User: The target is the phosphotyrosine protein phosphatase I domain-containing protein from Acalyptratae, and the binder is a nanobody. Residues are numbered sequentially along each chain as shown.

Target sequence: MKILFVCLGNTCRSPMAESVMEHLIQKHQLHDWHTDSAGLRDWNVGREPQGRAQHLLQQHGLKSRHLSRLITSQDFYDFDYILGMDSENLKELQQMANSLRPQPHCKILLLGSFLERKEDEIIPDPYFSQGMGGFHSAYLQINESCEAFVKKHRDDNNGS

Starting nanobody: QVQLQESGGGLVQPGGSLRLSCAASGTLFRISSLGWYRQAPGKERELVASIAASGITYYAESVEGRFTISRDNVKNTLYLQMNSLKPEDTAMYYCRDGFTNSWGQGTQVTVSS

Predicted complex (target, then binder):
């Protein structure tokens, strides 16, 4: 399973999601699973995750050394899932996939769509929020969504 | 790969203007995030301006208000209008297509008194 998390700048939401998923991959010994993250804008290319995101990951015993990068056309062929954070991410990702030939096989979804609660499927951009509240809320949504993703794909393997 | 060809560089006096063009080949231009980067001698290459497929723009603080990025999806051409040029703007300017991860060869801009 190869999973790419995508947000706008690749310094807040998507690196947090990558770090959470990497932890779950290790915790559940999912040896064939791989994860990465990318952005839709080049504002922060080459930068580490934003300080508030790093601080929050550290509070949960996690960290990220990811360097921000743009999503490329090759990513649509390298990953099984490309997971956006909000509706604007999803719209742009789908437009990119629709322009590619041959048509990529990857599934393009919201990360939050794996939750049972539809009202929580959007993970808002915390970058312009004051303090830590927006980042904390985004982390909780990301963590719960990543756990649901892992559970679904492990349960599908166990069911028939 | 996309081929990118820059033009419009040259020598200009401080306060002057230049318009850079970047002609792109390929069918992915309309969906690409496009950017202008520059590299002065002994410096790292830096992002100057970018424009998403949606038309949303970004400018480095050092050029905001002086430079304007635009794209023409019919002609597959990226532009950089550079006004109020300063000696600090002297650099090799590169066009980039971020979706295909392609770079042009660069065009020299020199601002000298």
């Amino acid at each position: 399973m190869k999973i790419l998390f995508v947000c706008l700048g690749n310094t807040c939401r998507s690196p947090m999601a990558e770090s959470v998923m990497e932890h779950l991959i290790q915790k559940h010994q999912l040896h064939d699973w791989h994860t990465d993250s990318a952005g839709l804008r080049d504002w922060n290319v080459g930068r580490e995750p934003q300080g508030r995101a790093q601080h929050l990951l550290q509070q949960h015993g996690l960290k990220s050394r990811h360097l921000s990068r743009l999503i490329t056309s090759q990513d649509f062929y390298d990953f099984d899932y490309i997971l956006g954070m909000d509706s604007e991410n999803l719209k742009e990702l789908q437009q990119m996939a629709n322009s590619l030939r041959p048509q990529p096989h990857c599934k393009i979804l919201l990360l939050g769509s794996f939750l049972e609660r539809k009202e929580d499927e959007i993970i808002p951009d915390p970058y312009f929020s004051q303090g830590m509240g927006g980042f904390h809320s985004a982390y909780l949504q990301i963590n719960e969504s990543c756990e649901a993703f892992v559970k679904k794909h492990r349960d599908d393997n166990n069911g028939s | 790969q996309v081929q990118l060809q820059e033009s419009g560089g040259g020598l200009v006096q401080p306060g002057g203007s230049l318009r850079l063009s970047c002609a792109a080949s390929g069918t992915l231009f309309r969906i690409s995030s496009l950017g202008w980067y520059r590299q002065a001698p002994g410096k790292e290459r830096e992002l100057v301006a970018s424009i998403a497929a949606s038309g949303i723009t970004y400018y480095a603080e050092s050029v905001e208000g002086r430079f304007t990025i635009s794209r023409d999806n019919v002609k597959n051409t990226l532009y950089l209008q550079m006004n109020s040029l300063k000696p600090e703007d002297t650099a090799m300017y590169y066009c980039r297509d971020g979706f295909t991860n392609s770079w042009g060869q660069g065009t020299q801009v020199t601002v000298s008194s």

The structures and outcomes here are all computed, not measured: each effect comes from comparing how a structure prediction model rates the interfaces. Step 1 is S50N/R96K. In the starting design, S50 in CDR2 hydrogen-bonds to the target's D42, and R96 in CDR3 only grazes the target's L70. Is the double variant predicted to be better, worse, or the same for binding?

Advisor: Worse, by prediction, so S50 and R96 stay. The model no longer places either new side chain with confidence. Asparagine can still hydrogen-bond, but it is larger than serine, and the space beside D42 may not suit it. Since the mutations come together, neither can be blamed alone.

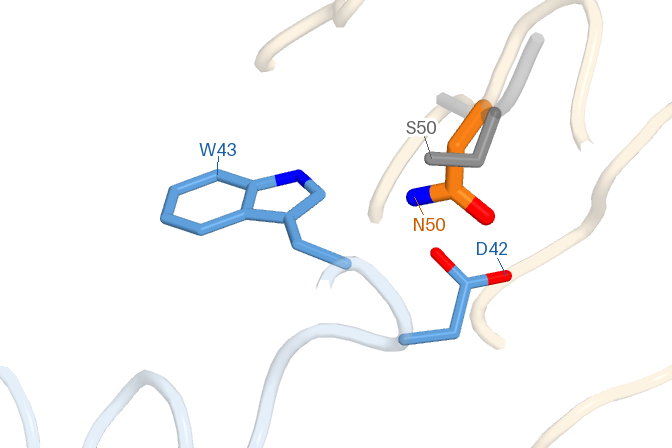
S50N, with the old side chain in gray, the new one in orange, and the target's D42 and W43 in blue. These views use one predicted model apiece and draw its polar contacts as dashes; the text goes by what most predictions agree on, which may be fewer bonds.

User: Step 2 is S33I. S33, in CDR1, makes only slight contact with the target's D42. Does the mutation hurt or help predicted binding?

Advisor: It helps, and by a large margin in the prediction, so I33 joins the working design. The isoleucine packs against the target's R41 and L70, which the serine did not. The likely reason is its larger, greasy side chain, a natural partner for L70.

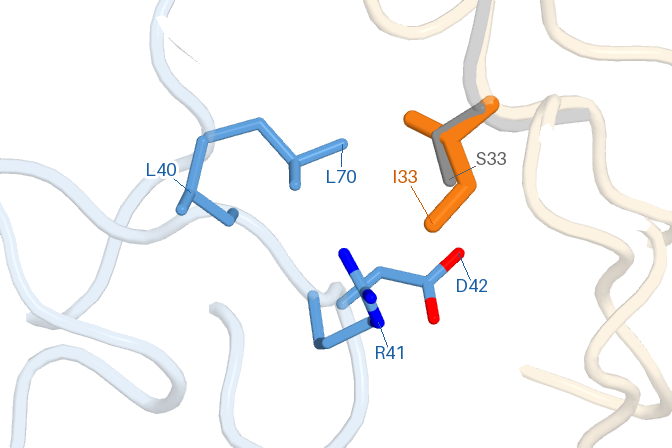
S33I, shown with the target's L40, R41, D42 and L70.

User: Step 3 puts S50D/G98S on the design with I33. S50 still bonds to the target's D42, while G98 in CDR3 lightly touches L70, I71 and T72. Where does this variant stand relative to the working design in predicted binding?

Advisor: Far behind it, so both mutations are dropped. Neither new residue gets a reliable placement. D50 would bring a negative charge up to the target's D42, also negative, and repulsion is a plausible cause. S98 may contribute too; this step cannot separate them.

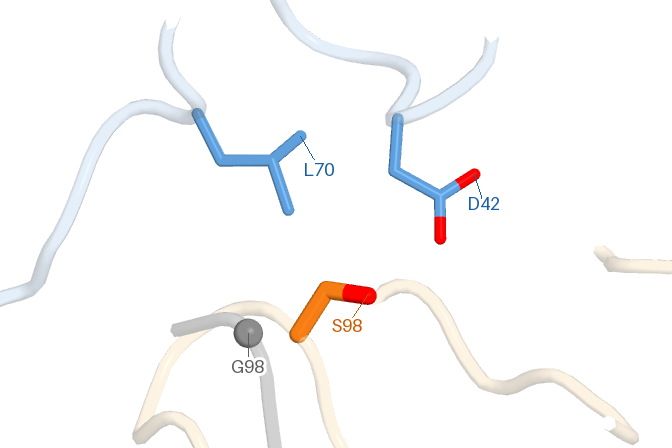
G98S, shown with the target's D42 and L70.

User: Step 4 is R96A alone. R96 has just that faint contact with the target's L70. What is the predicted consequence for binding?

Advisor: Strongly reduced binding, according to the model, so R96 stays. A96 has no confident placement against the target. Alanine removes both the length and the positive charge of arginine, but one faint contact does not explain so large a loss.

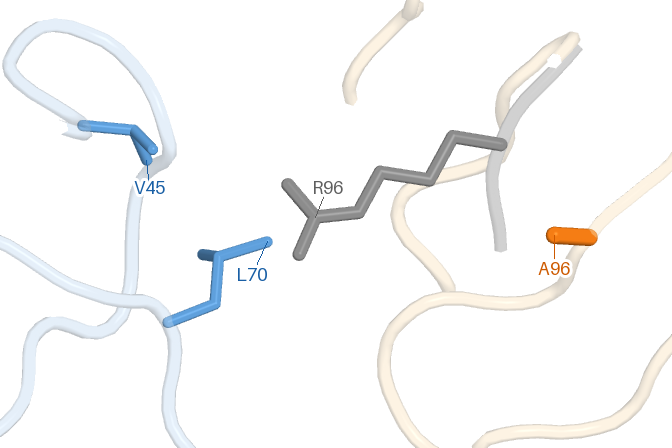
R96A, shown with the target's V45 and L70.

User: Step 5 is F99Y. F99, in CDR3, packs on the target's T72, S73, F76, M96 and L100, and its backbone hydrogen-bonds to the backbone of S73. Does tyrosine compromise predicted recognition of the target?

Advisor: Yes, recognition is severely compromised in the prediction, and F99 is kept. Yet Y99 keeps all those contacts, and its side chain gains a hydrogen bond to the backbone of the target's M96. Perhaps placing a polar hydroxyl in a largely greasy site costs more than that bond returns, though the contacts themselves show no loss.

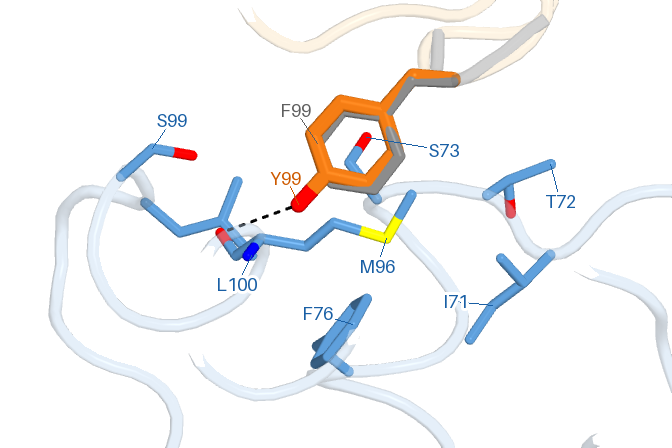
F99Y, shown with the target's I71, T72, S73, F76, M96, S99 and L100.

User: Step 6 is I56V/T100I. I56, in CDR2, has no steady contact with the target, and T100 in CDR3 lightly touches the target's S73. Is the pair predicted to be better, worse, or the same as the working design?

Advisor: Better, by prediction, so V56 and I100 are carried forward with I33. The contacts barely explain it: V56 still has no steady partner, and I100 touches S73 as lightly as threonine did. The gain belongs to the pair, with no way to divide it.

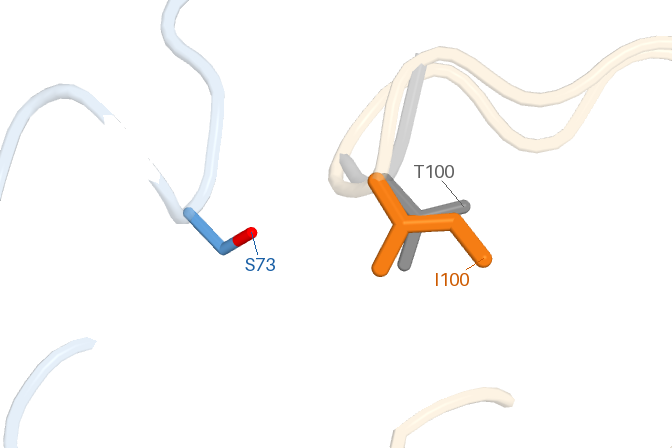
T100I, shown with the target's S73.

User: Step 7 is S50R/G98P. S50 holds its hydrogen bond to the target's D42, and G98 makes its light contacts with L70, I71 and T72. Does this hurt or help predicted binding?

Advisor: It hurts, and the predicted drop is large, so S50 and G98 remain. An arginine might be expected to attract the negative D42, but the model finds no dependable position for R50 or for P98. Proline is much more rigid than glycine, which may disturb the loop, though R50's bulk could matter as well.

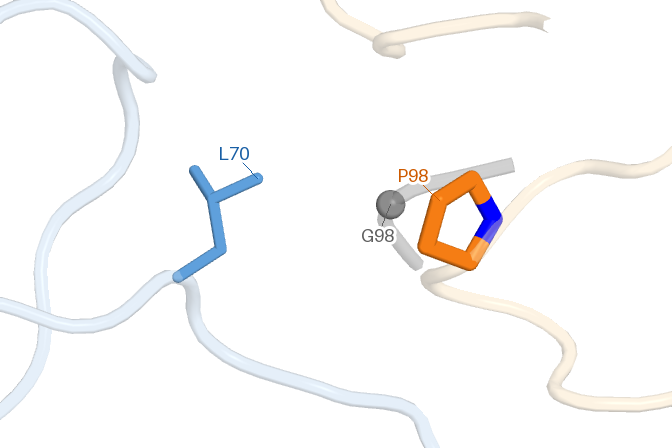
G98P, shown with the target's L70.

User: Step 8 is I31Y/F99H. I31, in CDR1, packs on the target's S99, while F99 has its broad contact with T72, S73, F76, M96 and L100, plus the backbone bond to S73. Where does the variant stand relative to the working design?

Advisor: Far behind in predicted binding, and neither mutation is kept. Both new side chains lose a confident placement. Histidine is aromatic but more polar than phenylalanine, a poorer match for greasy neighbors such as F76 and L100. The effect of Y31 cannot be read separately.

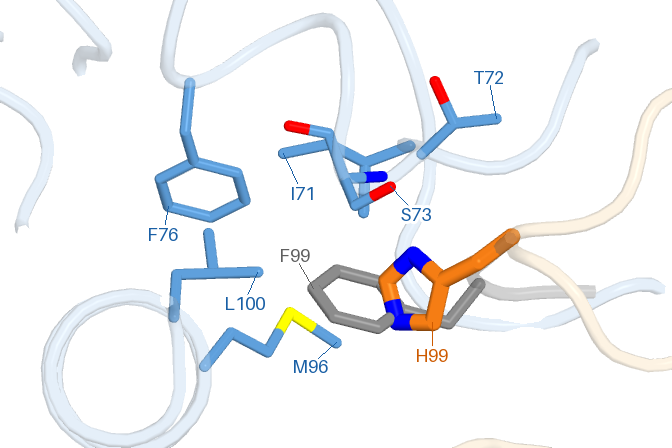
F99H, laid onto the earlier design's pose, with the target's I71, T72, S73, F76, M96 and L100.

User: Step 9 is I33S/A52D. I33 packs on the target's R41 and L70, and A52 in CDR2 lightly touches R41. What is the predicted binding consequence?

Advisor: Greatly reduced binding in the model, so I33 and A52 stay. D52 does form a salt bridge with the target's R41, but S33 falls back to a slight touch on D42. Losing the greasy contact with L70 probably outweighs the new charge pairing, although the two mutations are not tested apart here.

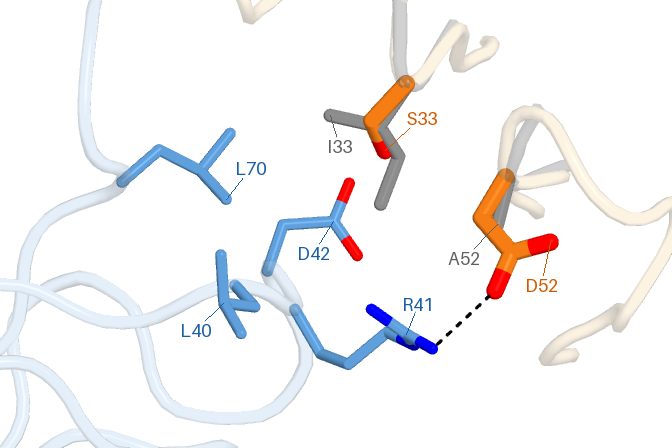
I33S and A52D, shown with the target's L40, R41, D42 and L70.

User: Step 10 is R30P/I33T. R30, in CDR1, has no steady contact with the target, and I33 packs on R41 and L70. Does the pair compromise predicted recognition?

Advisor: Yes, recognition is predicted to be compromised, though less drastically than in step 9. The working design is unchanged. T33 still packs on the target's L70 but loses R41, and P30 has no steady contact either. Threonine is smaller and more polar than isoleucine, which may account for some of the loss.

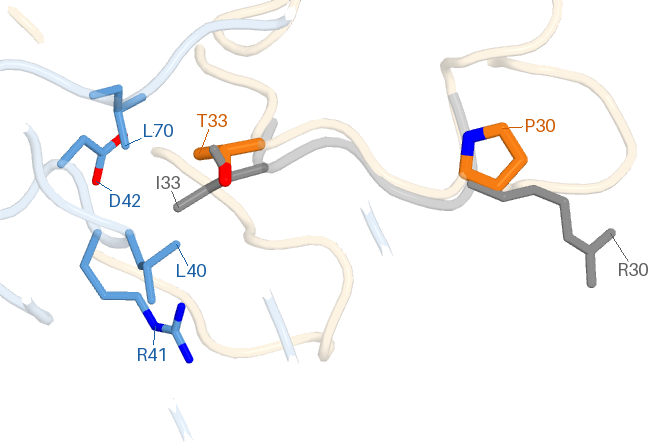
I33T and R30P, shown with the target's L40, R41, D42 and L70.

User: Step 11 is I31P/F99Y. I31 packs on the target's S99, and F99 makes its contacts with T72, S73, F76, M96 and L100. Is this predicted to be better, worse, or the same?

Advisor: Much worse, by prediction, and both original residues are retained. Neither P31 nor Y99 is placed with confidence. F99Y alone already brought a large predicted loss in step 5, so it may be enough to explain this one; what P31 adds remains unknown.

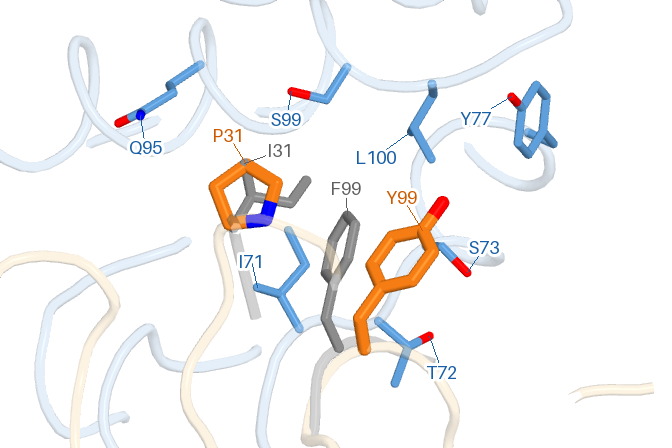
F99Y and I31P, laid onto the earlier design's pose, with the target's I71, T72, S73, Y77, Q95, S99 and L100.

User: Step 12 is F99S by itself, replacing the same phenylalanine and its contacts with T72, S73, F76, M96 and L100. Does it hurt or help predicted binding?

Advisor: It hurts badly, the model suggests, so F99 stays. S99 on the binder has no confident placement. Serine is small and polar, with no aromatic ring to cover the target's F76, M96 and L100, which is the likely reason.

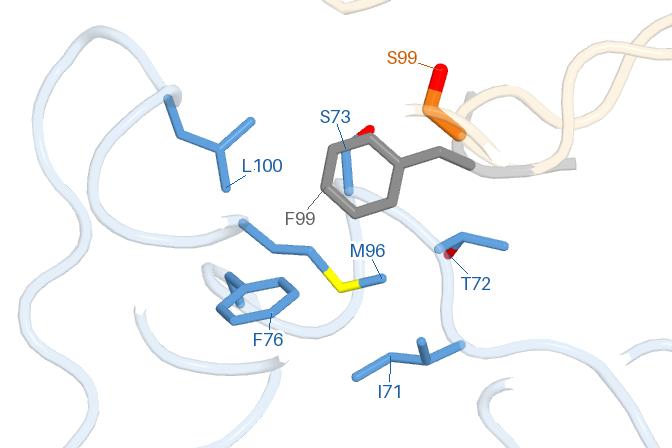
F99S, laid onto the earlier design's pose, with the target's I71, T72, S73, F76, M96 and L100.

User: Step 13 is G98V/F99I. G98 lightly touches the target's L70, I71 and T72, next to F99 with its broad contact. Where does this variant stand relative to the working design?

Advisor: Far behind in predicted binding, and neither mutation carries over. The model is unsure where V98 and I99 sit. I99 is greasy but lacks an aromatic ring, so greasiness alone may not be enough at this position. V98's added bulk is another possible cause.

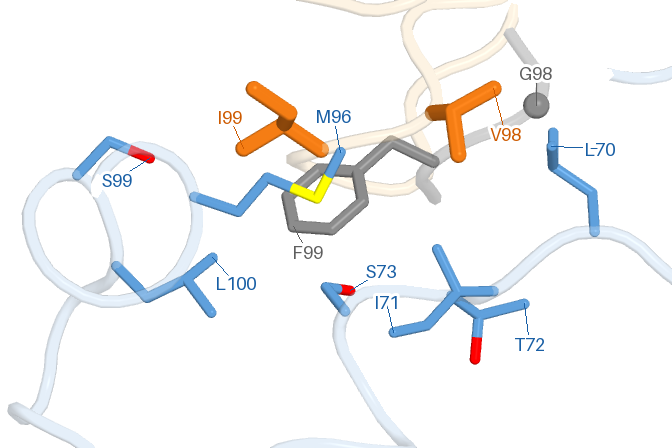
F99I and G98V, shown with the target's L70, I71, T72, S73, M96, S99 and L100.

User: Step 14 is I31V/S54V. I31 packs on the target's S99, and S54 in CDR2 has no steady contact. What is the predicted consequence for binding?

Advisor: Enhanced binding, by prediction, so V31 and V54 enter the working design beside I33, V56 and I100. V31 keeps the contact with S99, and V54 now packs on the target's E92. Elsewhere, I33 adds D42, and A52 packs properly on R41. V54's extra greasy surface may help, but the gain belongs to the pair.

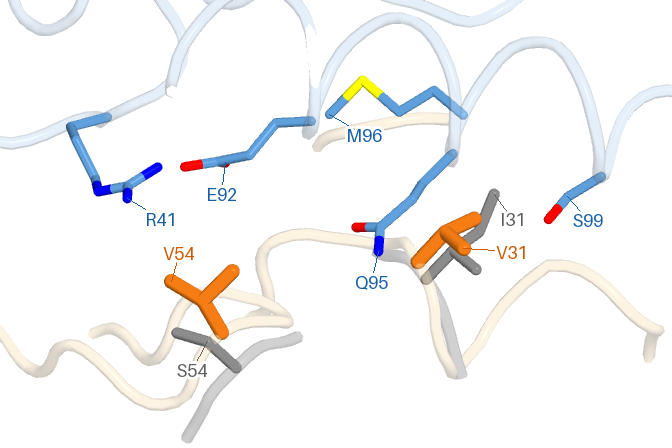
I31V and S54V, shown with the target's R41, E92, Q95, M96 and S99.

User: Step 15 is I33V/Y58G. I33 now packs on the target's R41, D42 and L70, and Y58 in CDR2 packs on W43. Does the pair compromise predicted recognition?

Advisor: Yes, severely in the prediction, so I33 and Y58 stay. V33 keeps only L70, and G58 hardly meets W43. Glycine has no side chain to cover that tryptophan, and valine is slightly smaller than isoleucine. Both changes could contribute.

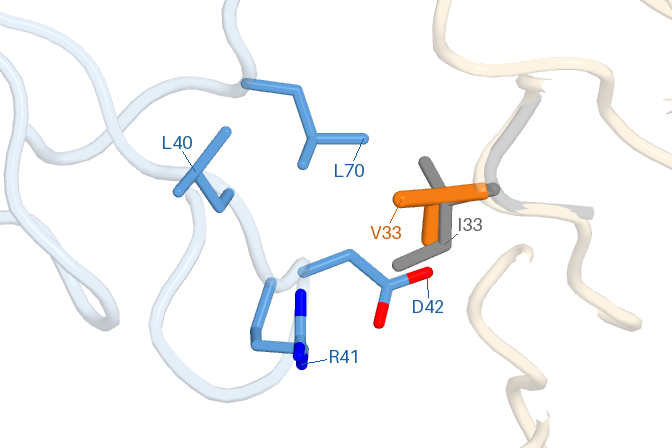
I33V, shown with the target's L40, R41, D42 and L70.

User: Step 16 is A52H alone. A52 packs on the target's R41. Is the variant predicted to be better, worse, or the same as the working design?

Advisor: Much worse, by prediction, and A52 is kept. H52 still packs on R41 and even hydrogen-bonds to the target's R41 and E92, but V54 loses its contact with E92. Histidine is far larger than alanine, so crowding is a reasonable inference.

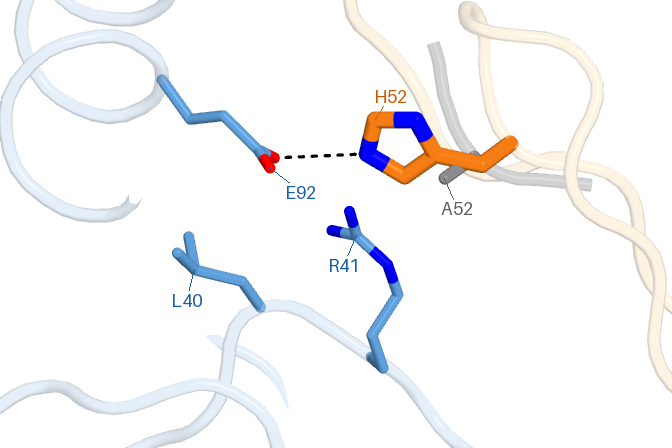
A52H, shown with the target's L40, R41 and E92.

User: Step 17 is F99S/I100L. F99 has its usual contacts with T72, S73, F76, M96 and L100, and the binder's I100 lightly touches S73. Does this hurt or help predicted binding?

Advisor: It hurts, with a large predicted loss, so both residues stay. Neither replacement is placed confidently. F99S was just as damaging in category when tested alone, so losing the aromatic ring may suffice, and the binder's L100 cannot be judged.

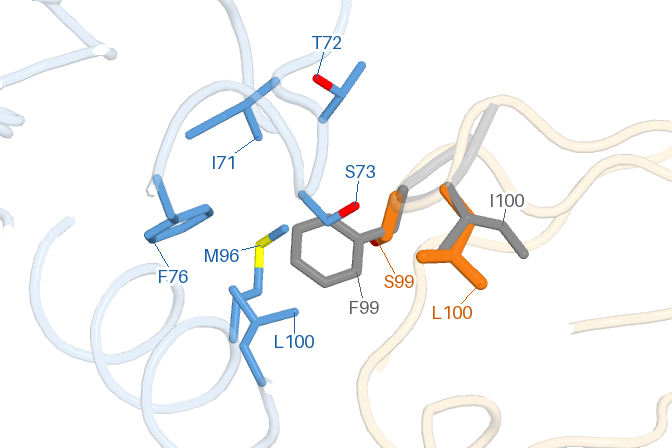
F99S and I100L, shown with the target's I71, T72, S73, F76, M96 and L100.

User: Step 18 is I33T on its own, with I33 packing on the target's R41, D42 and L70. Where does it stand relative to the working design?

Advisor: Behind it in predicted binding, and I33 is kept. T33 holds on to L70 but loses R41 and D42, and the binder's L47 also loses its packing on D42. Threonine's smaller, more polar side chain is the probable reason, and here no second mutation clouds the reading.

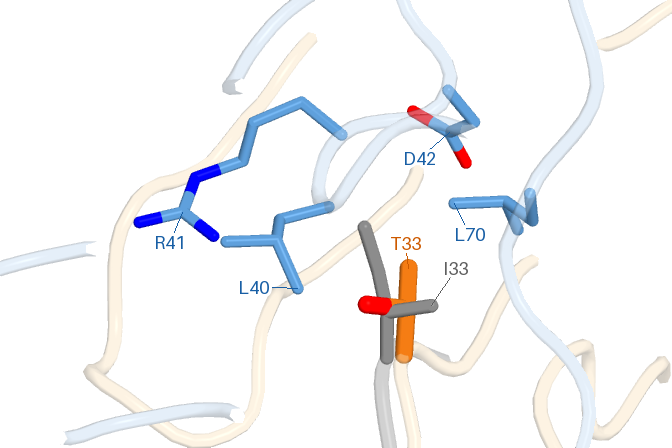
I33T, shown with the target's L40, R41, D42 and L70.

User: Which design is the overall best, then?

Advisor: The one carrying V31, I33, V54, V56 and I100, predicted to bind far better than the start.

Final nanobody: QVQLQESGGGLVQPGGSLRLSCAASGTLFRVSILGWYRQAPGKERELVASIAAVGVTYYAESVEGRFTISRDNVKNTLYLQMNSLKPEDTAMYYCRDGFINSWGQGTQVTVSS

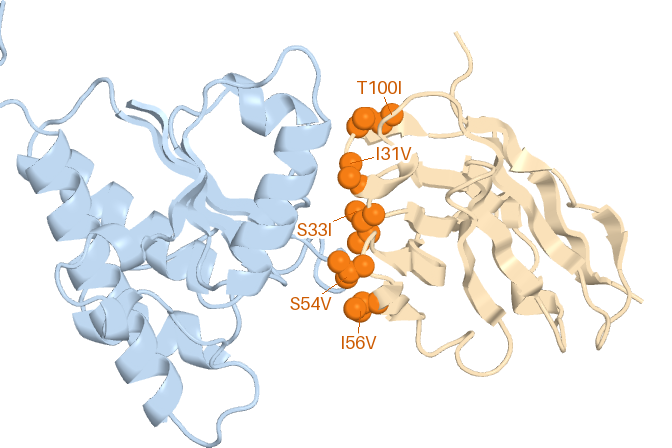
The whole final complex, with the target in pale blue, the binder in pale orange, and the side chains that differ from the start as orange spheres.

User: What does this target want from a binder?

Advisor: The predictions favor a phenylalanine at 99, set against the target's T72, S73, F76, M96 and L100. Tyrosine and serine each fail there alone in the model, and histidine and isoleucine fare no better in combinations. The site seems to want a ring without added polarity.

Position 33 favors a bulky, greasy side chain. Isoleucine reaches R41, D42 and L70; threonine alone is predicted to be weaker, and serine weaker still. Valine was tried only alongside the loss of Y58, so its own effect is open.

Position 52 favors something small. Histidine is predicted to do great harm despite new hydrogen bonds, and aspartate's salt bridge did not rescue its pair. R96 also looks worth keeping, though its contacts do not say why.

Other lessons are more tentative. S50, bonded to D42, and G98 look best left alone, but their replacements always came with another mutation. Y58 appears useful as an aromatic cover for W43. Valines at 31 and 54, meeting S99 and E92, are favored as a pair, as are V56 and I100, whose benefit the contacts leave unexplained. L28, on S99 and L100, and L47, on D42, complete the interface but were never varied.

What to avoid is polarity or lost bulk at 99 and 33, and crowding at 52. An extra hydrogen bond is no guarantee: F99Y and A52H both gain one and are still predicted to bind much worse.